Researcher: The target is a MarR family transcriptional regulator from Latilactobacillus.

Target sequence: MTELSNELFQTFNKVIHHYRHYYGMQFSSDHRSVSQIRILKRLNIENGQMQGALAESLDIRPSSLTECLHKLESKHYINRRPDHHDRRITHVFITAAGRAVLKEALDGRNEFTETLFGSLTPDEQQALNELLNKLEDTLADTQHFDFMAEFTKRLAQTKL

Starting minibinder: MTREELEELYDWLSGGYEYSKFSLQLMAFYDDVEIDPNFSVEDYQDYADITEELMEEVEEKLEEMQ

Modelled complex:
Amino acid sequence: MTELSNELFQTFNKVIHHYRHYYGMQFSSDHRSVSQIRILKRLNIENGQMQGALAESLDIRPSSLTECLHKLESKHYINRRPDHHDRRITHVFITAAGRAVLKEALDGRNEFTETLFGSLTPDEQQALNELLNKLEDTLADTQHFDFMAEFTKRLAQTKL
Amino acid sequence: MTREELEELYDWLSGGYEYSKFSLQLMAFYDDVEIDPNFSVEDYQDYADITEELMEEVEEKLEEMQ
């Protein structure tokens, strides 16, 4: 039991260690770019959405969306146009440049998963996924500690 | 705070920052990922912002000790 489990732990950590290095190479280090990807994805599916509907579907504050849209517009990834009948309504459109940058980001995600799992057969990938889900279910059931709740609690108590 | 206490705080902040950043990226690229039902994407974003600011303050204080 413990000998095989210790071996498994070592191998798992080596995979995670290599994953972290490769992950940093494939994905943006700036957490703010995440909102830009989310916005571009929604517009790529349904272009021309009302700005208010977009904020609601993304579950973010209207002011936060406005800031992100300013940045995306300055990069020419989106355009904003007032509604033809009600100028207080703004419609948001992804541009060709916005679609190109989104495609590059999604292609990078796909390359990453192919690099990580592509040496496994489909049957091996399925078996691994089932084992990982079993582990995740066990951890979720036995861990009532919420990382974010504890992190945010200590963060609120932190003073410099 | 001592230099050692500031370094420990930085390491702790860095861990939380990386956790939030990774969570945000999963939720950005995959439509059905829910990491913590009590925290929205915007919550992760807000806490990443706060954490980054504190990390910068810790770095400034460590620089003052050199």

Modeller: All structures and binding effects here are model predictions, with no assay behind them.

Researcher: What do A28Y and F39T do to the starting binder?

Modeller: That mutant ranks worse. The tyrosine keeps the contacts with target V34 and I37 and reaches S33 and A105, but the backbone hydrogen bond to K41 goes, and neighbouring binder F29 loses target I37 and A105, possibly through crowding. In the loop, threonine touches only target M148, where phenylalanine also covers A149 and T152.

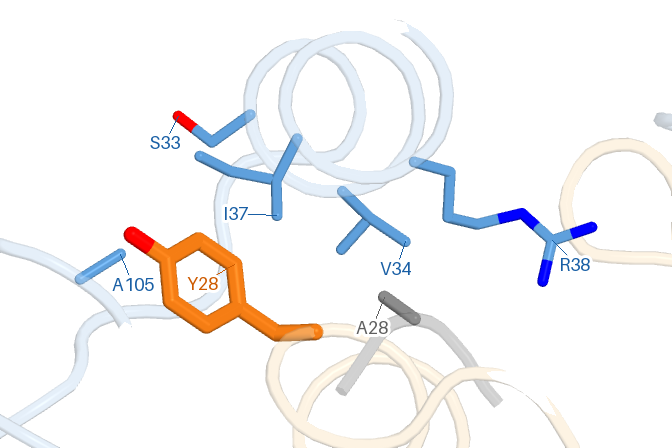
A28Y near target V34, I37 and A105, with the old side chain gray, the new one orange and target residues blue. The close-ups each come from a single predicted structure, whose polar contacts are dashed; the discussion ignores those that don't recur across predictions.

Researcher: And E8K, E42D and A48I?

Modeller: Predicted affinity falls. Reversing the charge at 8 removes a salt bridge to target R154, and isoleucine at 48 fails to hold alanine's contact with target H31. Aspartate keeps glutamate's interactions with target I60, R61 and S64, so the other two mutations are likelier culprits.

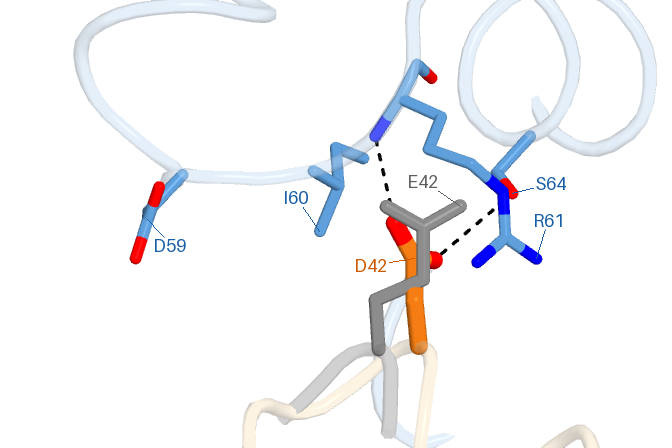
E42D beside target I60, R61 and S64.

Researcher: How about E8F, F22L and E42W?

Modeller: By the model, the mutant is far less likely to bind. It has no reliable placement, so I can only say what is given up: salt bridges to target R154 and R61, and an aromatic ring against target Y19 and Y23.

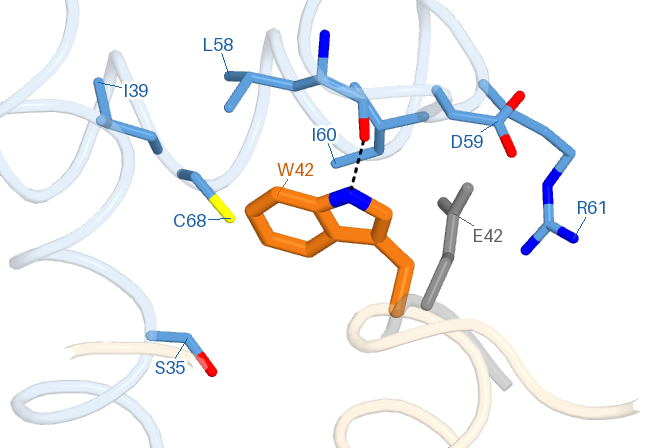
E42W among target S35, I60 and R61.

Researcher: What if F22L comes with G16I and D49N?

Modeller: It ranks worse, again with an uncertain binding mode. Binder G16 only grazes target F147 and F151, and whether isoleucine fits there is unclear. Asparagine lacks the charge that pairs D49 with target R32, but I can't single out a cause.

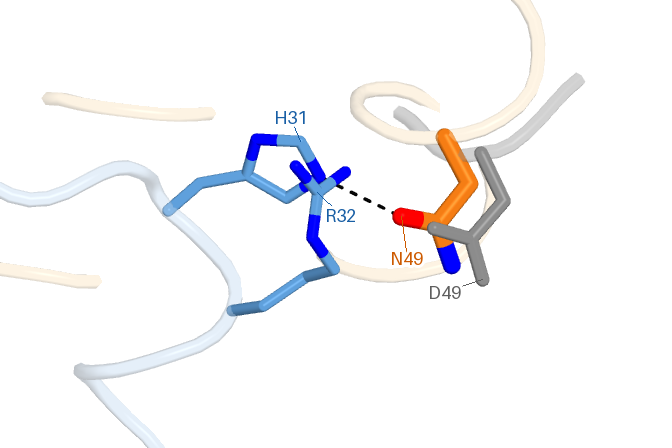
D49N next to target H31 and R32.

Researcher: In the binder's loop, what about D36N and F39G?

Modeller: The pair is expected to reduce affinity. Asparagine removes a like charge near target D146, and binder N38 gains a hydrogen bond to that residue. Glycine, though, gives up all the packing on target M148, A149 and T152, which probably outweighs the relief.

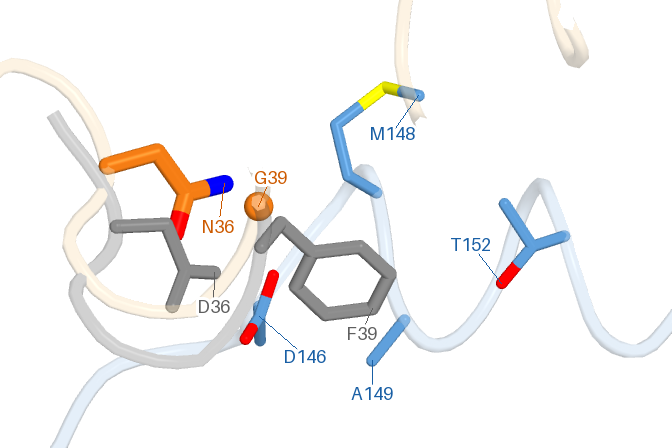
F39G and D36N facing target D146, M148, A149 and T152.

Researcher: How do E42Y and D49E fare?

Modeller: They are predicted to impair binding. Tyrosine lies against target S35 and I60 but loses the bonds to R61 and S64, and binder D46 loses its R61 salt bridge too. Glutamate at 49, despite keeping the charge, holds neither target H31 nor R32, perhaps because it is too long.

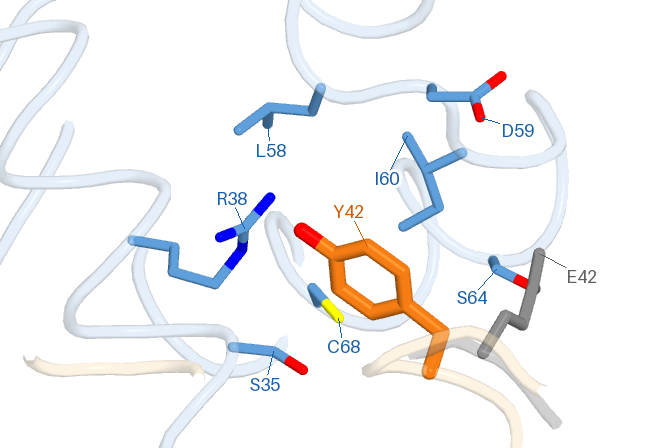
E42Y near target S35, I60 and S64.

Researcher: What about exchanging aromatics in the first helix, with Y19F and F22W?

Modeller: Predicted affinity drops. Binder F19 sits on target F147 and M148 just as the tyrosine does. The larger ring at 22 keeps target Y19 but trades Y23 for R20, which may be a poorer fit. Further off, binder L54 loses target L155.

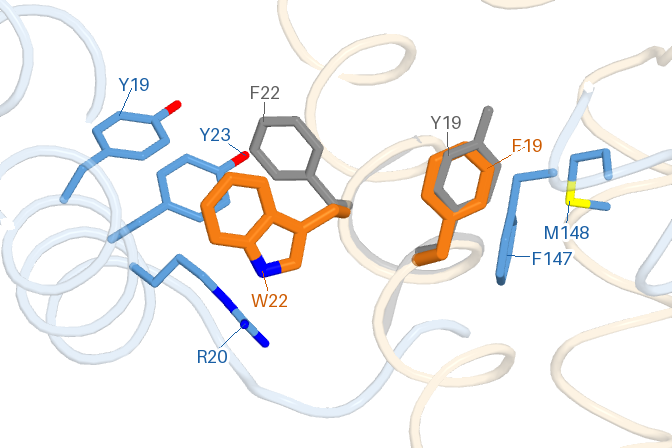
F22W and Y19F with target Y19, R20, Y23, F147 and M148.

Researcher: And L9S with F29I?

Modeller: This mutant is less likely to bind, by the model, and its position on the target is unresolved. In the incumbent, still the starting design, L9 rests on target T158, while F29 nestles among target F27, I37, A105, L106 and R109. A shorter, branched isoleucine may fill that pocket poorly.

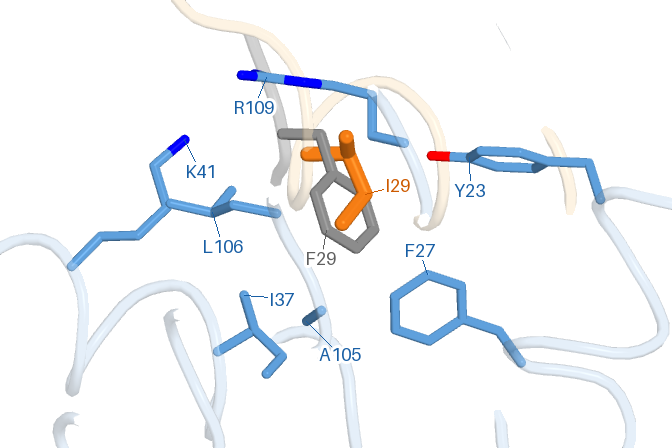
F29I among target F27, I37, A105, L106 and R109.

Researcher: What happens with Y17T and E57L?

Modeller: Predicted affinity falls sharply, and no dependable complex emerges. Binder Y17 both packs against target H31 and hydrogen-bonds to it, and threonine is probably too short to do the same. The other mutation replaces a second-helix glutamate lying against target L160.

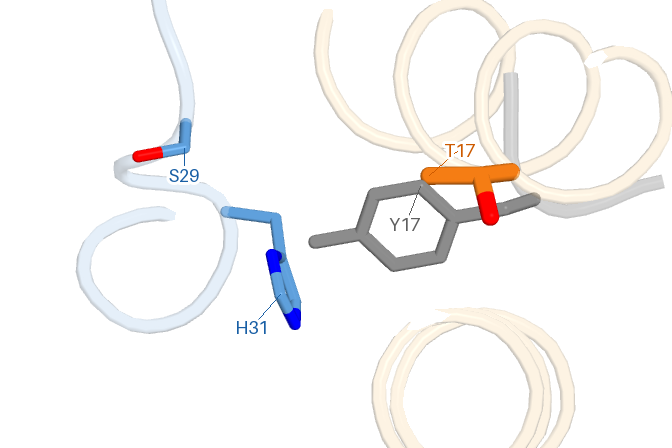
Y17T beside target S29 and H31.

Researcher: Take F22I, E42R and Y44E together.

Modeller: They rank far worse, with no trustworthy geometry. The binder gives up rings that meet target Y19, Y23 and M148, and puts a positive charge where glutamate pairs with target R61. Any of these could contribute.

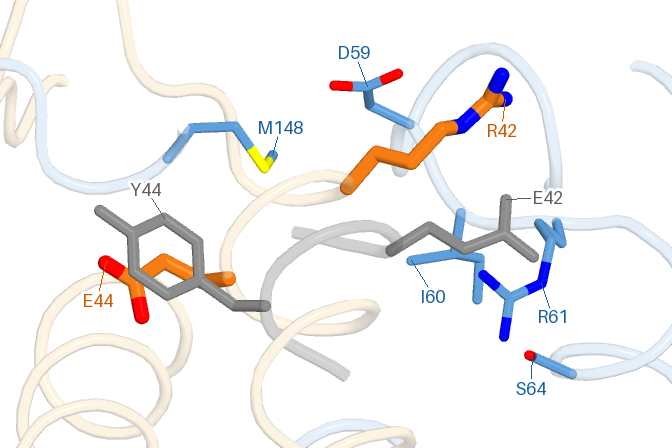
E42R and Y44E with target R61, S64 and M148.

Researcher: What about Y17M and V58P?

Modeller: These are predicted to impair binding severely, and the binder can't be placed with confidence. Methionine lacks tyrosine's ring and hydroxyl for target H31. Proline may distort the second helix where V58 meets target L160, so position 17 can't take the blame alone.

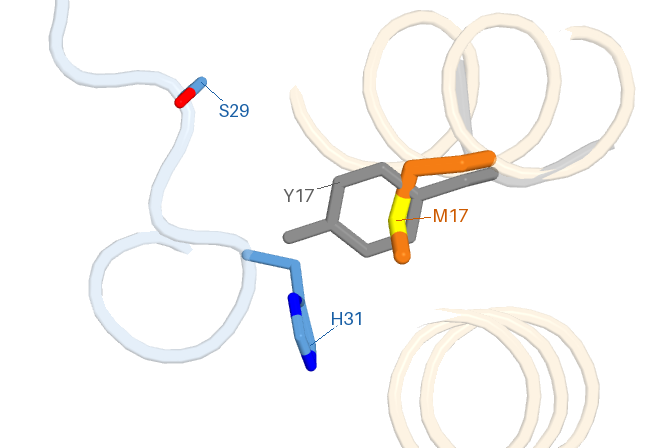
Y17M near target S29 and H31.

Researcher: And Y19F paired with E52K?

Modeller: The mutant ranks worse. Phenylalanine again keeps target F147 and M148, while lysine forfeits the salt bridge to target R32. Binder F39 loses target A149, and binder L54 loses target L155, as in the other Y19F mutant. Which loss matters is unclear.

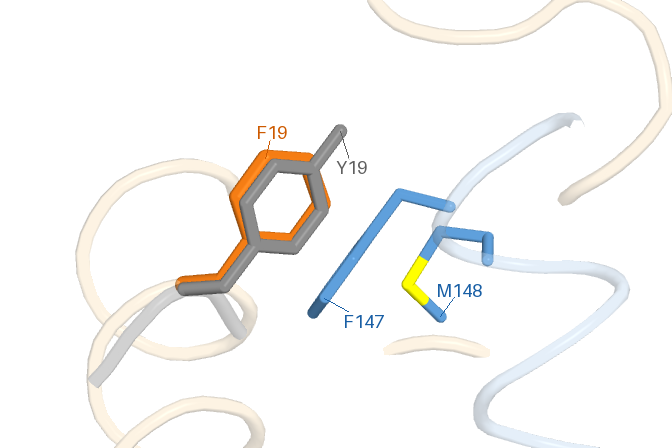
Y19F against target F147 and M148.

Researcher: How do E8F, Q25L and E57L compare?

Modeller: They are expected to reduce affinity greatly, and no credible arrangement is found. All three replace polar side chains with hydrophobic ones. Leucine can't reproduce Q25's hydrogen bonds to target Y23 and the S28 backbone, nor phenylalanine the salt bridge to target R154.

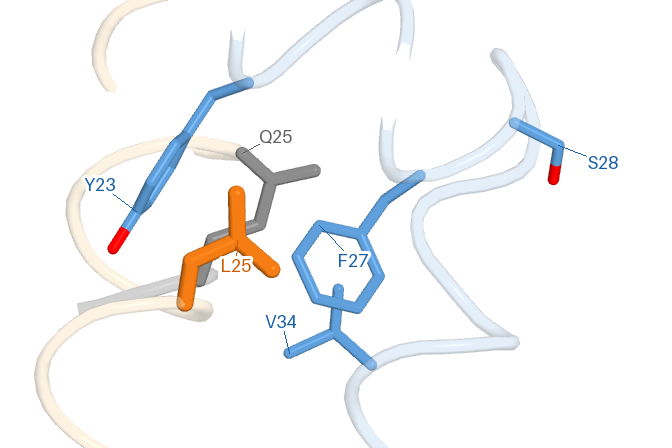
Q25L among target Y23, F27, S28 and V34.

Researcher: What about two leucines, E42L and A48L?

Modeller: Binding is less likely, by the model. Leucine at 48 preserves the contact with target H31. At 42 it only touches target S64, with no hydrogen bonds or R61 salt bridge, suggesting that hydrophobic packing is a poor substitute there.

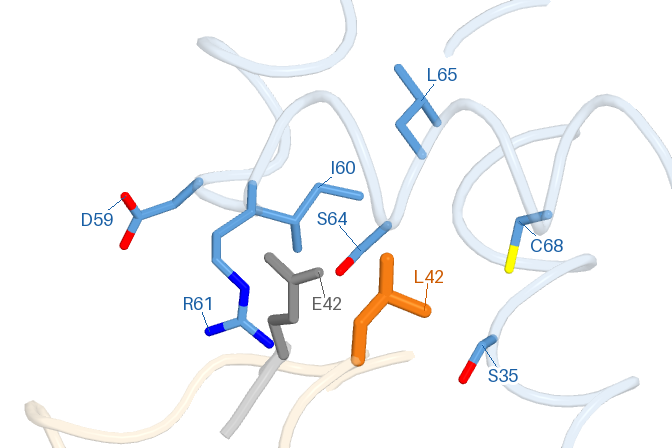
E42L near target I60, R61 and S64.

Researcher: And Y19W with E42R?

Modeller: Predicted affinity falls. Tryptophan keeps target F147 and M148. Arginine finds a salt bridge with target D59, but sits close to the like-charged R61 and loses the S64 hydrogen bond. Binder F39 also comes off target A149 and T152. The new contacts apparently don't compensate.

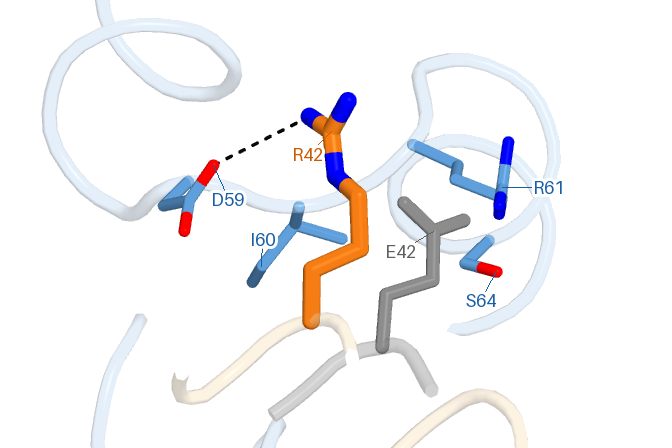
E42R beside target D59, R61 and S64.

Researcher: What do S20M and D49S give?

Modeller: They are predicted to improve binding, and this mutant becomes the incumbent. Serine at 20 hardly reaches target M148, whereas methionine packs against M148 and F151. Serine at 49 keeps the hydrogen bond to target H31 without the R32 salt bridge. Covering more hydrophobic surface plausibly drives the gain, though neither mutation appears alone.

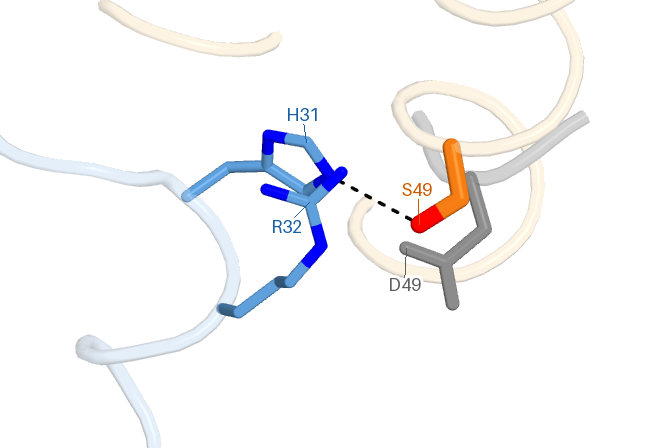
D49S next to target H31 and R32.

Researcher: On that background, what about W12I and Y30D?

Modeller: It ranks about the same, so the incumbent stays. Isoleucine only brushes target F151 and R154, where tryptophan packs on both and on L155, and aspartate largely loses tyrosine's contact with target R109. Binder D31 gains a salt bridge to target R42, but the contacts don't fully explain the tie.

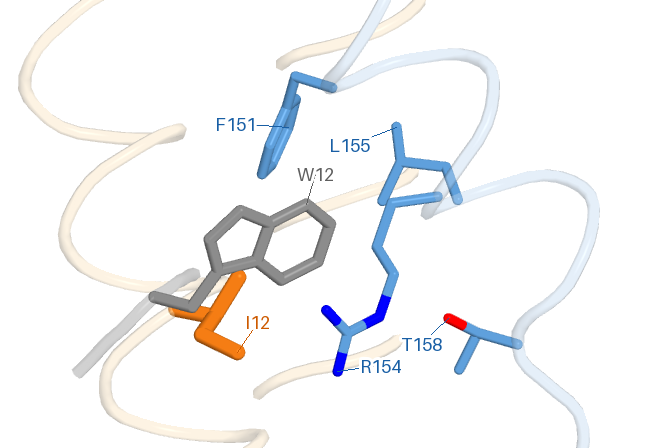
W12I facing target F151, R154 and L155.

Researcher: How about Y19M, F22M and E52K?

Modeller: Predicted affinity rises, and all three are carried forward. Binder M19 keeps target F147 but releases M148, while binder M20 now reaches F147 too. M22 retains target Y19 and Y23, and binder K21 gains contacts with target S29 and H31. Flexible methionines may let this helix settle better. Lysine at 52 again gives up the salt bridge to target R32, so that pairing looks dispensable here.

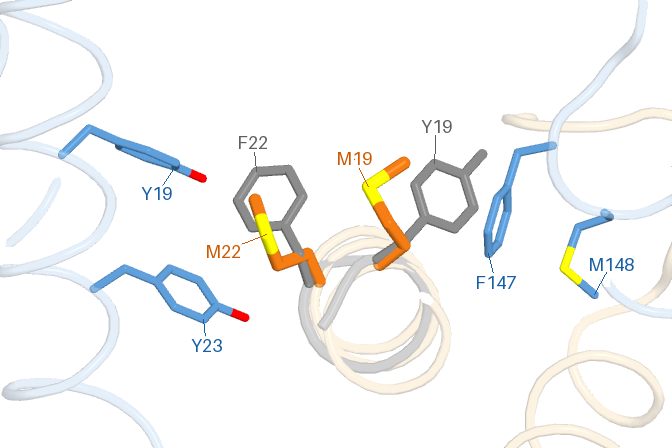
F22M and Y19M with target Y19, Y23, F147 and M148.

Researcher: And adding K21R and V41W?

Modeller: The mutant is more likely to bind, by the model, and replaces the incumbent. Arginine keeps packing on target S29 and H31, adds Y23, and moves the backbone hydrogen bond from S29 to S28. Valine at 41 touches only target R38, whereas tryptophan spans V34, S35, R38 and I60. Binder L24 and A28 each lose a contact, but the broader coverage from both mutations probably outweighs that.

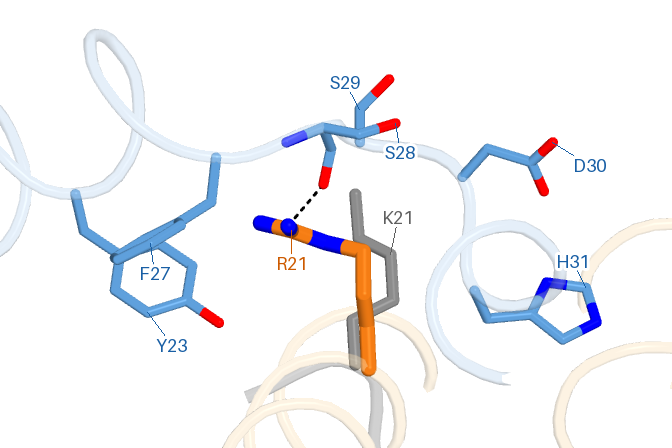
K21R among target Y23, S28, S29 and H31.

Researcher: Which design is best overall?

Modeller: That one, carrying Y19M, S20M, K21R, F22M, V41W, D49S and E52K. It ranks far better than the start, and its predicted interface is confident.

Final sequence: MTREELEELYDWLSGGYEMMRMSLQLMAFYDDVEIDPNFSWEDYQDYASITKELMEEVEEKLEEMQ

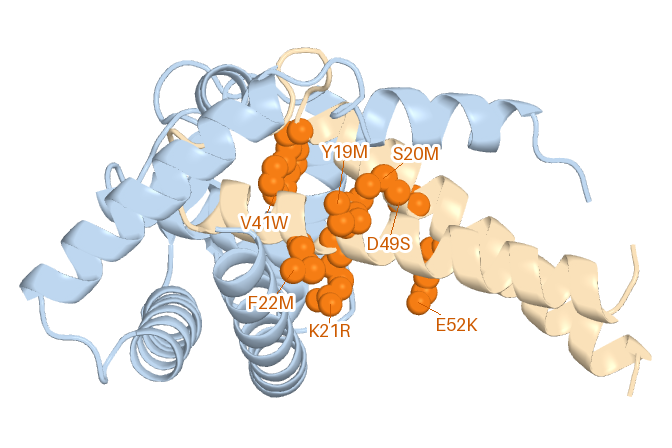
The whole final complex, with the target pale blue, the binder pale orange and side chains that differ from the start as orange spheres.

Researcher: So what does this target want from a binder?

Modeller: The predictions favor broad hydrophobic coverage anchored by a few polar contacts, though mutations come in groups and individual roles are inferred. On the binder, that means methionines at 19 and 20 for the target's F147, M148 and F151 patch, and another at 22 for target Y19 and Y23. It also means large rings: F29 in the pocket by target I37 and L106, F39 on target M148 and A149, and W41 between target V34 and I60.

For polar contacts, they favor an acid at binder 42 facing target R61 and S64, with binder Y17, R21, Q45 and a small S49 along the target's S28 to H31 stretch. Salt bridges to target R32 appear optional, and binder W12 and Y30 can be replaced together at little predicted cost.

The predictions argue against hydrophobic or positive side chains at 42, shrinking 29 or 39, removing the tyrosine at 17, added bulk at 28 or 48, and proline within the second helix.